A tryptophan on a loop, with aromatic side chains from nearby helices and strands, marks the site on our target, a SnoaL 3 domain protein of the NTF2 superfamily from a Pseudomonadota bacterium. The binder is a nanobody, numbered sequentially along its chain. Every structure and outcome here is computed, with nothing measured.

The target: MRITTLILTAALSQSLLAAAPSSPEKQVSEVLDSFHKSASQAQLEPYFSHFAKDGVFIGTDVTERWTVEEFRAYVAPHFSKGKGWTYIPKDRHIAFNSNSTVAWFDENLENPKYGTARGTGVLNLQNSEWKISQYHLAFPIPNDLAGSFTDIIKSFEAKTKSLPKASR

The starting nanobody: QVQLQESGGGSVQAGGSLRLSCVASGSTSIIYRFDWYRQAPGKQRELVAGITYFGIAIYGDFVKGRFTISRDNAKNTVYLQMDSLKPEDTAVYYCAATTIGRALLPEEYWGHGTQVTVSS

Computed backbone of the complex, before any changes:
Amino acid sequence: MRITTLILTAALSQSLLAAAPSSPEKQVSEVLDSFHKSASQAQLEPYFSHFAKDGVFIGTDVTERWTVEEFRAYVAPHFSKGKGWTYIPKDRHIAFNSNSTVAWFDENLENPKYGTARGTGVLNLQNSEWKISQYHLAFPIPNDLAGSFTDIIKSFEAKTKSLPKASR
Amino acid sequence: QVQLQESGGGSVQAGGSLRLSCVASGSTSIIYRFDWYRQAPGKQRELVAGITYFGIAIYGDFVKGRFTISRDNAKNTVYLQMDSLKPEDTAVYYCAATTIGRALLPEEYWGHGTQVTVSS
């Protein structure tokens, strides 16, 4: 004679096995934090693992638009000597497309040598991983100083050779 | 490659003055920062003074207003005016220059040093 035990198994199995995935915002923030941390530690493979294959890095200089392959080739010998960047992220804002497969962001950065910088860019979700498709680094110029700095920059550019054709 | 040549070292009596110079050659980039360091025998190398392209200067605590750093950007030359010299200022003085490379990765260059000897 079987004793009928009422088993409420369906509700318990549902809640005990699932850890909620972190939000897309937290996931993107962790990628950007790891990106900056690996740069400060001069860790070549972790740093470049954050880029999409077709990603680009845009430096503060107008001549600096790097494919990942170009950037890796340039960076590798510097990182091997322990020479990287330290950017401490602050005031990050992240937005998403309607299905959370593309992210764009802006962040303030503090650098011990250069002071305030700004990072902006785009990430794409690829195989359940967020990859950097574009990272753009710039030095913001206070408006009160913009006239003076642009005068200095124009004078410097007039002294250098003609601009590359691609920048016309 | 940037090459640095120090000059102006020598022997002087306590209370005297010397002016060190350092000329940078071979740079296609602005020298962002010049520094003077010194090293006495058996001591660690220590910062004496540093100066940026637009003239922001810093000094080691032991300087106490006795030394003045300056630079001539047209000549790629840095100077250290050293006044009220003491025997404890006896050291080899090194010029260092920092350029800002691509992707803001700095490069550092060093001179061979010039001896400063202050006799009592």
């Amino acid at each position: 004679m079987r004793i009928t035990t009422l088993i409420l198994t369906a509700a318990l199995s549902q809640s005990l096995l699932a850890a909620a995935p972190s939000s897309p915002e937290k996931q993107v923030s962790e990628v950007l934090d790891s990106f900056h941390k690996s740069a400060s530690q001069a860790q070549l493979e972790p740093y470049f693992s954050h880029f999409a294959k077709d990603g680009v890095f845009i430096g503060t200089d107008v001549t600096e638009r790097w494919t990942v392959e170009e950037f890796r080739a340039y960076v590798a010998p510097h990182f091997s000597k322990g020479k990287g960047w330290t950017y401490i992220p602050k005031d990050r804002h992240i937005a998403f497309n309607s299905n959370s497969t593309v992210a764009w962001f802006d962040e303030n950065l503090e650098n011990p040598k250069y002071g305030t910088a700004r990072g902006t860019g785009v990430l794409n979700l690829q195989n359940s991983e967020w990859k950097i498709s574009q990272y753009h680094l710039a030095f913001p110029i206070p408006n009160d100083l913009a006239g003076s700095f642009t005068d200095i920059i124009k004078s410097f550019e007039a002294k250098t050779k003609s601009l590359p054709k691609a920048s016309r | 490659q940037v090459q640095l040549q120090e000059s102006g070292g020598g022997s002087v009596q306590a209370g005297g003055s010397l002016r060190l110079s350092c000329v940078a050659s071979g740079s296609t980039s602005i020298i962002y920062r010049f520094d003077w360091y010194r090293q006495a025998p058996g001591k660690q190398r220590e910062l004496v003074a540093g100066i940026t392209y637009f003239g922001i200067a810093i000094y080691g605590d032991f300087v106490k207003g006795r030394f003045t750093i300056s630079r001539d950007n047209a000549k790629n030359t840095v100077y250290l005016q050293m006044d009220s010299l003491k025997p404890e200022d006896t050291a080899v003085y090194y010029c260092a220059a920092t350029t800002i490379g691509r992707a803001l990765l700095p490069e550092e260059y060093w001179g061979h040093g010039t001896q400063v000897t202050v006799s009592s």

The nanobody's CDR3 begins against the target's W66, Y74, H78, W85, Y114 and F139, while CDR1 reaches the target's helical F156.

What consequence does I30D/R102K have for predicted binding, given that I30 rests on the target's F156, and R102 lies against its W66 and Y74, with a backbone hydrogen bond to Y74? Binding becomes much weaker. No reliable pose emerges. Aspartate probably suits an aromatic partner poorly, but lysine may share the blame.

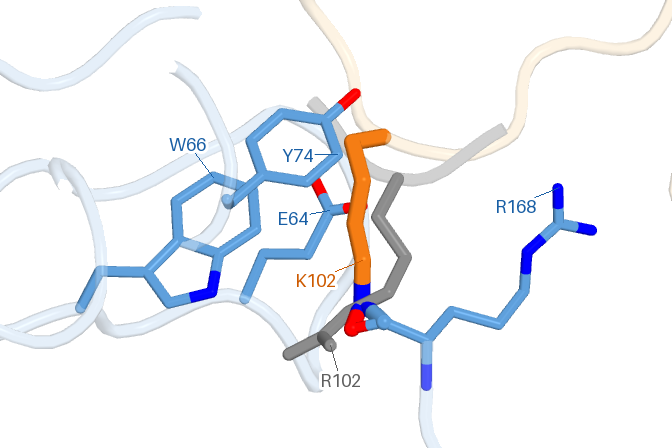
R102K near the target's E64, W66 and Y74, with the old side chain gray, the new orange and target residues blue. These views use one predicted model apiece and draw its polar contacts as dashes; the text goes by what most predictions agree on, which may be fewer bonds.

I100T/R102E changes the same arginine and an isoleucine that touches the target's Y114. Does it reduce the predicted hold? Yes, severely. The nanobody finds no dependable placement, perhaps because threonine offers less nonpolar surface and glutamate brings like charge toward the target's E64.

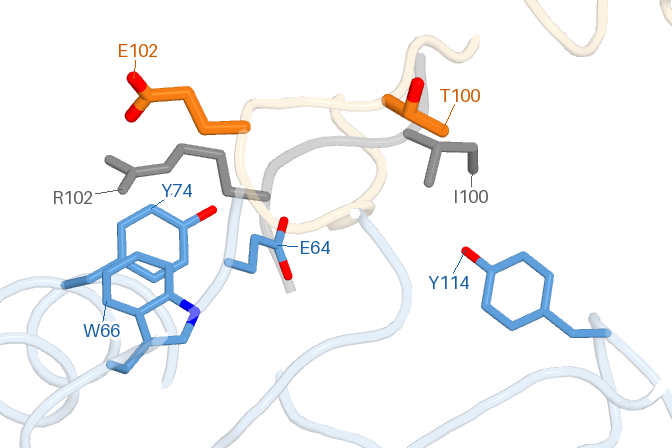
I100T/R102E overlaid on the earlier pose, with the target's E64, W66, Y74 and Y114.

Is predicted binding gained or reduced with R102M/L104V, where L104 meets the target's Y114 and F139 and hydrogen-bonds to Y114 through its backbone? Reduced. Both replacements keep their partners, and M102 adds the target's E64, but the binder's L105 leaves the target's G84. Shorter valine may fill its space less well, though the contacts hardly settle it.

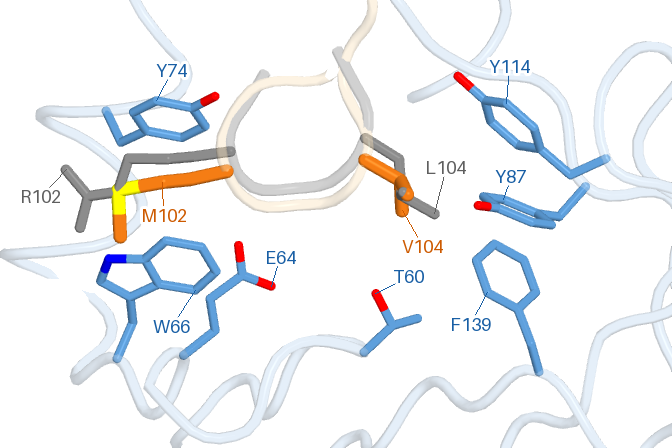
R102M/L104V among the target's E64, W66, Y74, Y114 and F139.

G101S/R102P alters a glycine grazing the target's Y74 and the arginine on its W66 and Y74. Can you tell whether it improves or worsens modelled binding? It worsens it greatly, leaving no trustworthy pose. Both substitutions restrict the backbone, and together they may distort the loop.

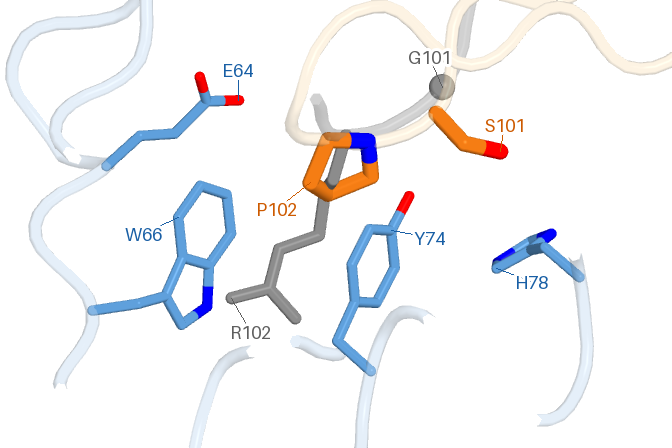
G101S/R102P beside the target's W66, Y74 and H78.

Is predicted binding worse or better with I100S/G101M, at the residues by the target's Y114 and Y74? Far worse. Again the placement is uncertain; losing isoleucine's bulk or glycine's flexibility could be responsible.

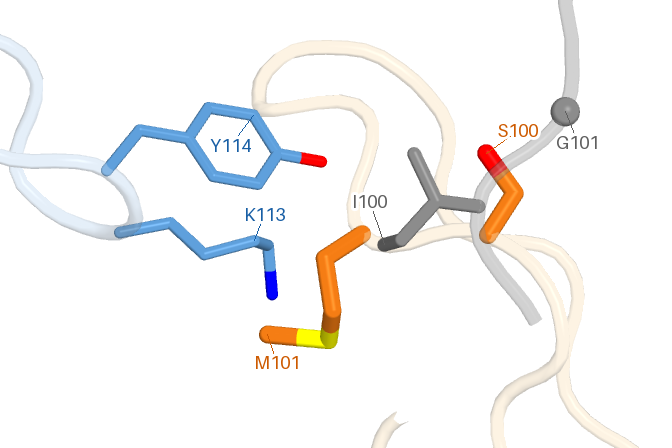
I100S/G101M overlaid on the earlier pose, near the target's K113 and Y114.

What does I30V/I100W, replacing the isoleucines on the target's F156 and Y114, do to computed binding? It weakens it. V30 keeps its contact and W100 reaches the target's Y114 and F139, but the binder's L104 loses both its packing and its hydrogen bond with Y114. Tryptophan may be crowding its neighbor out.

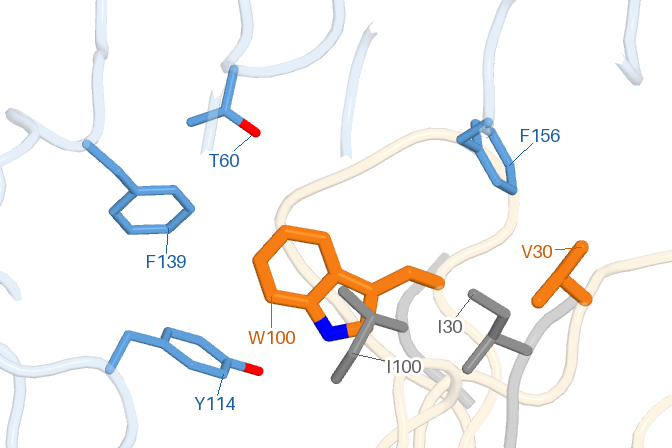
I30V/I100W with the target's Y114, F139 and F156.

Now take A103M/L105F/P106E. A103 touches the target's W85 and makes backbone hydrogen bonds to it and E64; L105 meets the target's Y74, H78, G84 and W85; P106 brushes its K113. Is the predicted hold reduced? No, it becomes firmer, and this is now the best design so far. M103 extends to the target's F57, F71 and Y74, F105 adds its K83, and E106 forms a salt bridge with its K113. Fuller packing and paired charges plausibly outweigh the loss of the hydrogen bonds to W85 and Y114 and of the binder's I100 contact, though no single substitution can claim the gain.

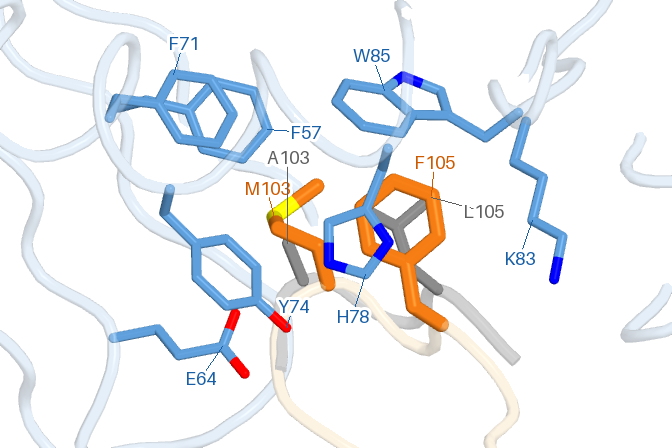
A103M and L105F among the target's F57, F71, Y74, H78, K83 and W85.

With F54L/G101L, where CDR2's F54 rests on the target's I152 and G101 now has no steady partner, is predicted binding gained or reduced? Gained, so we carry both forward. L54 stays on I152, L101 skims the target's Y74 and H78, and the binder's Y53 settles against the target's F156. Perhaps the smaller leucine lets CDR2 sit more snugly.

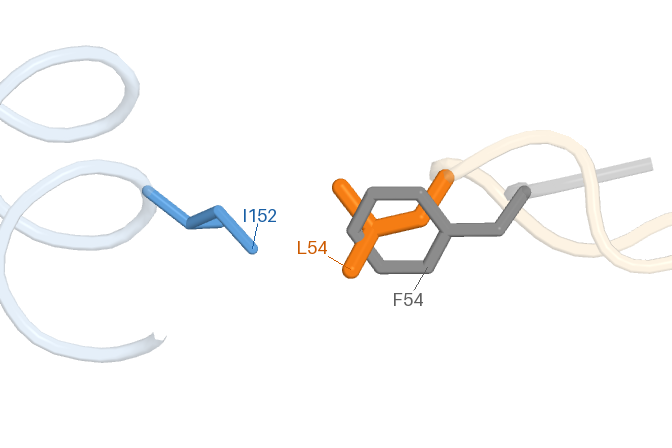
F54L beside the target's I152.

Does R102I/F105I improve or worsen modelled binding, with R102 on the target's W66 and Y74, and F105 spanning its Y74, H78, K83, G84 and W85? It worsens it sharply. I102 retains arginine's partners, but I105 loses Y74 and G84, and the binder's M103 loses its hydrogen bond to the target's E64. Branching close to the backbone may fit this loop badly.

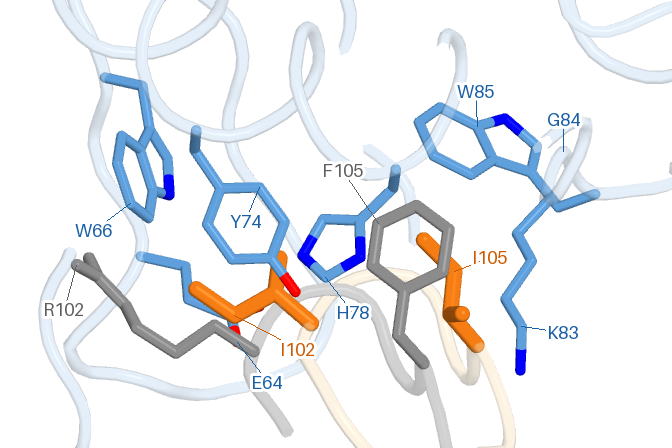
R102I/F105I among the target's E64, W66, Y74, H78 and W85.

Y53T/L54N changes the residues on the target's F156 and I152. Is predicted binding worse or better? Much worse, with no convincing pose. Small polar side chains probably cannot cover this hydrophobic stretch of helix.

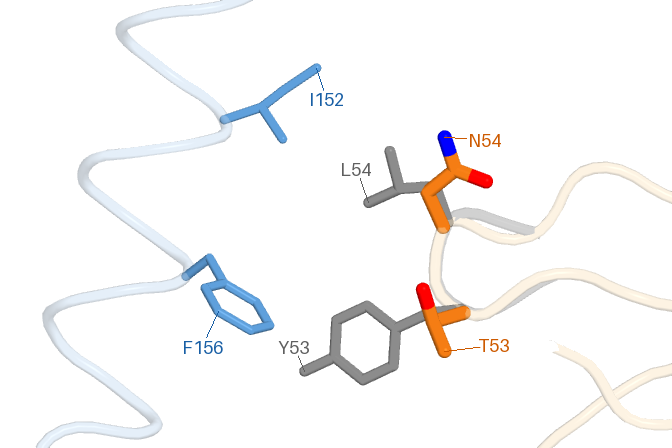
Y53T/L54N overlaid on the earlier pose, with the target's I152 and F156.

What follows for predicted binding from Y32L/Y53I/L104G, when Y32 grazes the target's K113, Y53 lies on its F156, and L104 on its Y114 and F139? Binding becomes far weaker. The pose shifts: L32 has no steady partner, I53 keeps F156, and G104 only brushes Y114. Removing leucine's side chain likely removes an anchor, although the other substitutions may contribute.

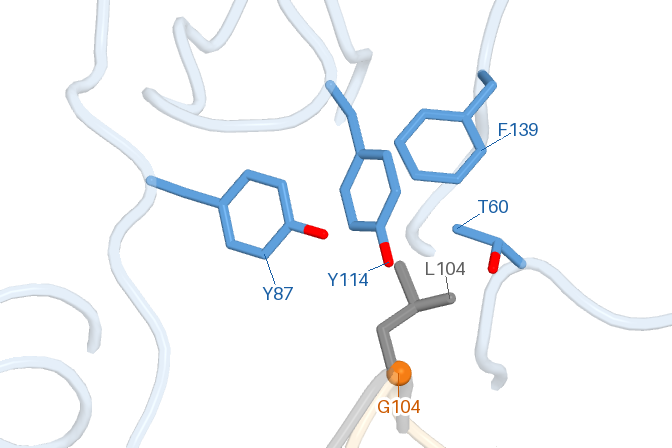
L104G near the target's Y114 and F139.

M103S/F105I replaces the methionine among the target's F57, W66, F71, Y74 and W85, and the phenylalanine spanning its Y74 to W85 patch. Does the computed hold suffer? Yes, it is reduced. S103 keeps only the backbone hydrogen bond to the target's E64, and I105 loses its K83 and G84. The aromatic pocket is presumably left underfilled.

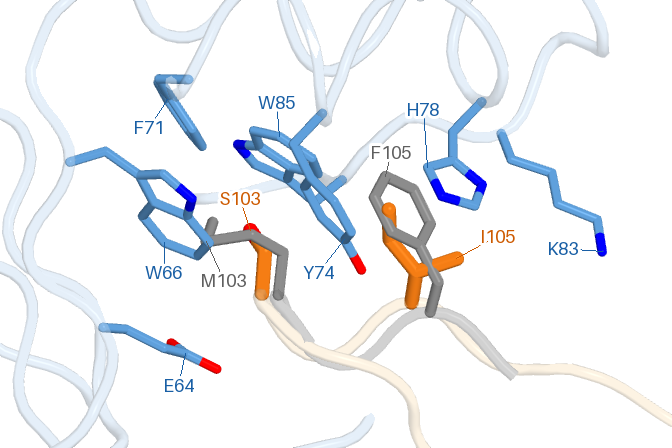
M103S/F105I with the target's E64, F71, Y74, H78, K83 and W85.

Is predicted binding gained or reduced with Y32E/R102P, changing the tyrosine by the target's K113 and the arginine on its W66 and Y74? Gained, making this the best design so far. E32 has no steady contact, P102 preserves arginine's packing and backbone hydrogen bond, and the binder's M103 leaves Y74. The contacts do not explain the gain. Proline may stabilize the bound loop, but its earlier failure alongside G101S suggests that context matters.

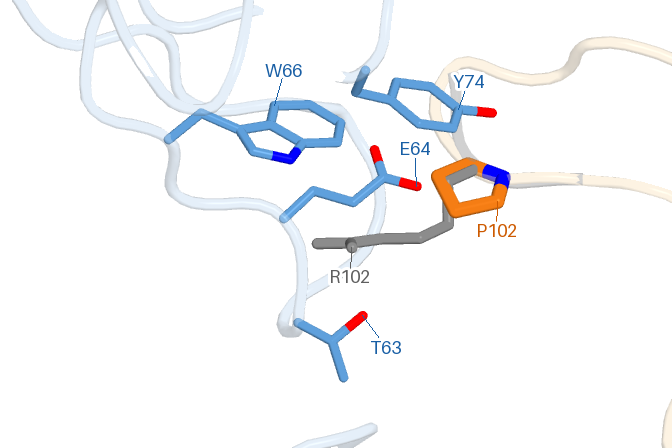
R102P beside the target's E64, W66 and Y74.

Consider R33N/L101F/F105Y. R33 sits near the like-charged K113 of the target, L101 skims its Y74 and H78, and F105 covers its Y74 to W85 patch. Does modelled binding improve or worsen? It worsens greatly. N33 has no steady partner, F101 only grazes Y74, and Y105 loses Y74 and G84. An awkwardly placed hydroxyl or extra bulk at 101 may outweigh any relief from repulsion.

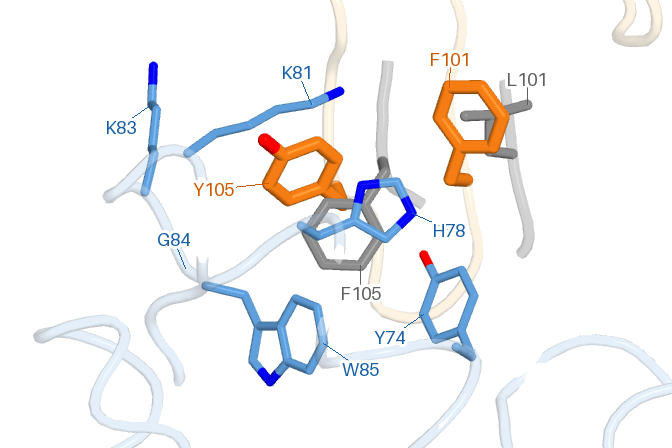
L101F and F105Y near the target's Y74, H78, K83, G84 and W85.

Is predicted binding worse or better with L54K/P102V, at the leucine on the target's I152 and the proline on its W66 and Y74? Far worse. No credible pose remains. Lysine's charge probably suits I152 poorly, and valine gives up proline's rigidity.

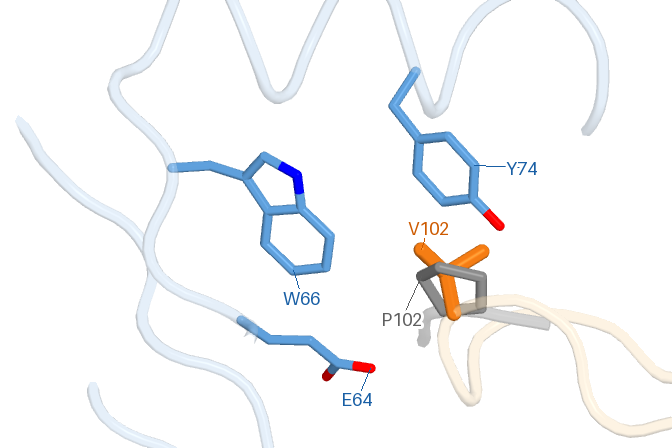
P102V overlaid on the earlier pose, with the target's E64, W66 and Y74.

And what does L54F/P102V, at those same contacts with the target's I152, W66 and Y74, mean for predicted binding? It becomes much weaker. Yet F54 adds the target's F156, and V102 keeps proline's partners while adding its E64, so lost contacts are not the explanation. Phenylalanine was tolerated at 54 earlier, which casts suspicion on valine without proving it responsible.

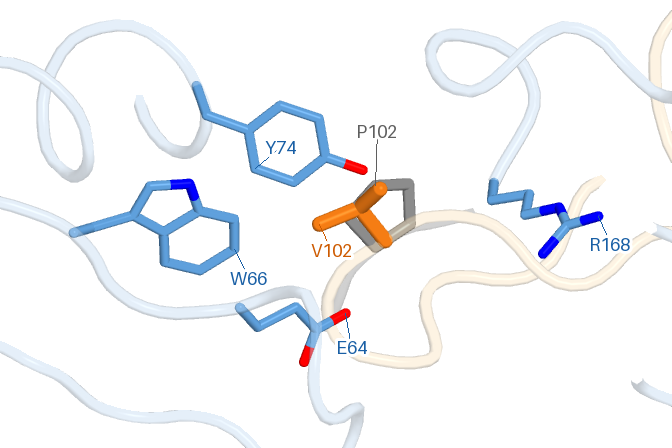
P102V beside the target's E64, W66 and Y74.

The best design overall carries Y32E/F54L/G101L/R102P/A103M/L105F/P106E, with a confidently modelled interface and far better predicted binding than the start.

Its sequence: QVQLQESGGGSVQAGGSLRLSCVASGSTSIIERFDWYRQAPGKQRELVAGITYLGIAIYGDFVKGRFTISRDNAKNTVYLQMDSLKPEDTAVYYCAATTILPMLFEEEYWGHGTQVTVSS

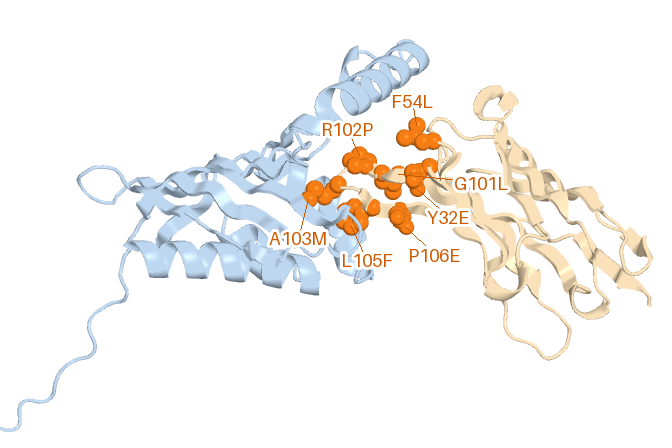
The final complex, with the target pale blue, the binder pale orange and side chains changed from the start as orange spheres.

So what does this target want? The predictions favor a hydrophobic CDR3: methionine at 103 among the target's F57, W66, F71 and W85, leucine at 104 on its Y114 and F139, and phenylalanine at 105 between its Y74, H78 and W85. In this loop they favor proline at 102, hydrogen-bonded through its backbone to the target's Y74, and glutamate at 106 opposite its K113. The binder's I30, Y53 and L54 supply nonpolar cover for the target's I152 and F156. They disfavor polar replacements on that helix, smaller side chains at 103 to 105, tyrosine at 105, tryptophan at 100, and valine or isoleucine at 102, though each of these was tested only alongside other substitutions.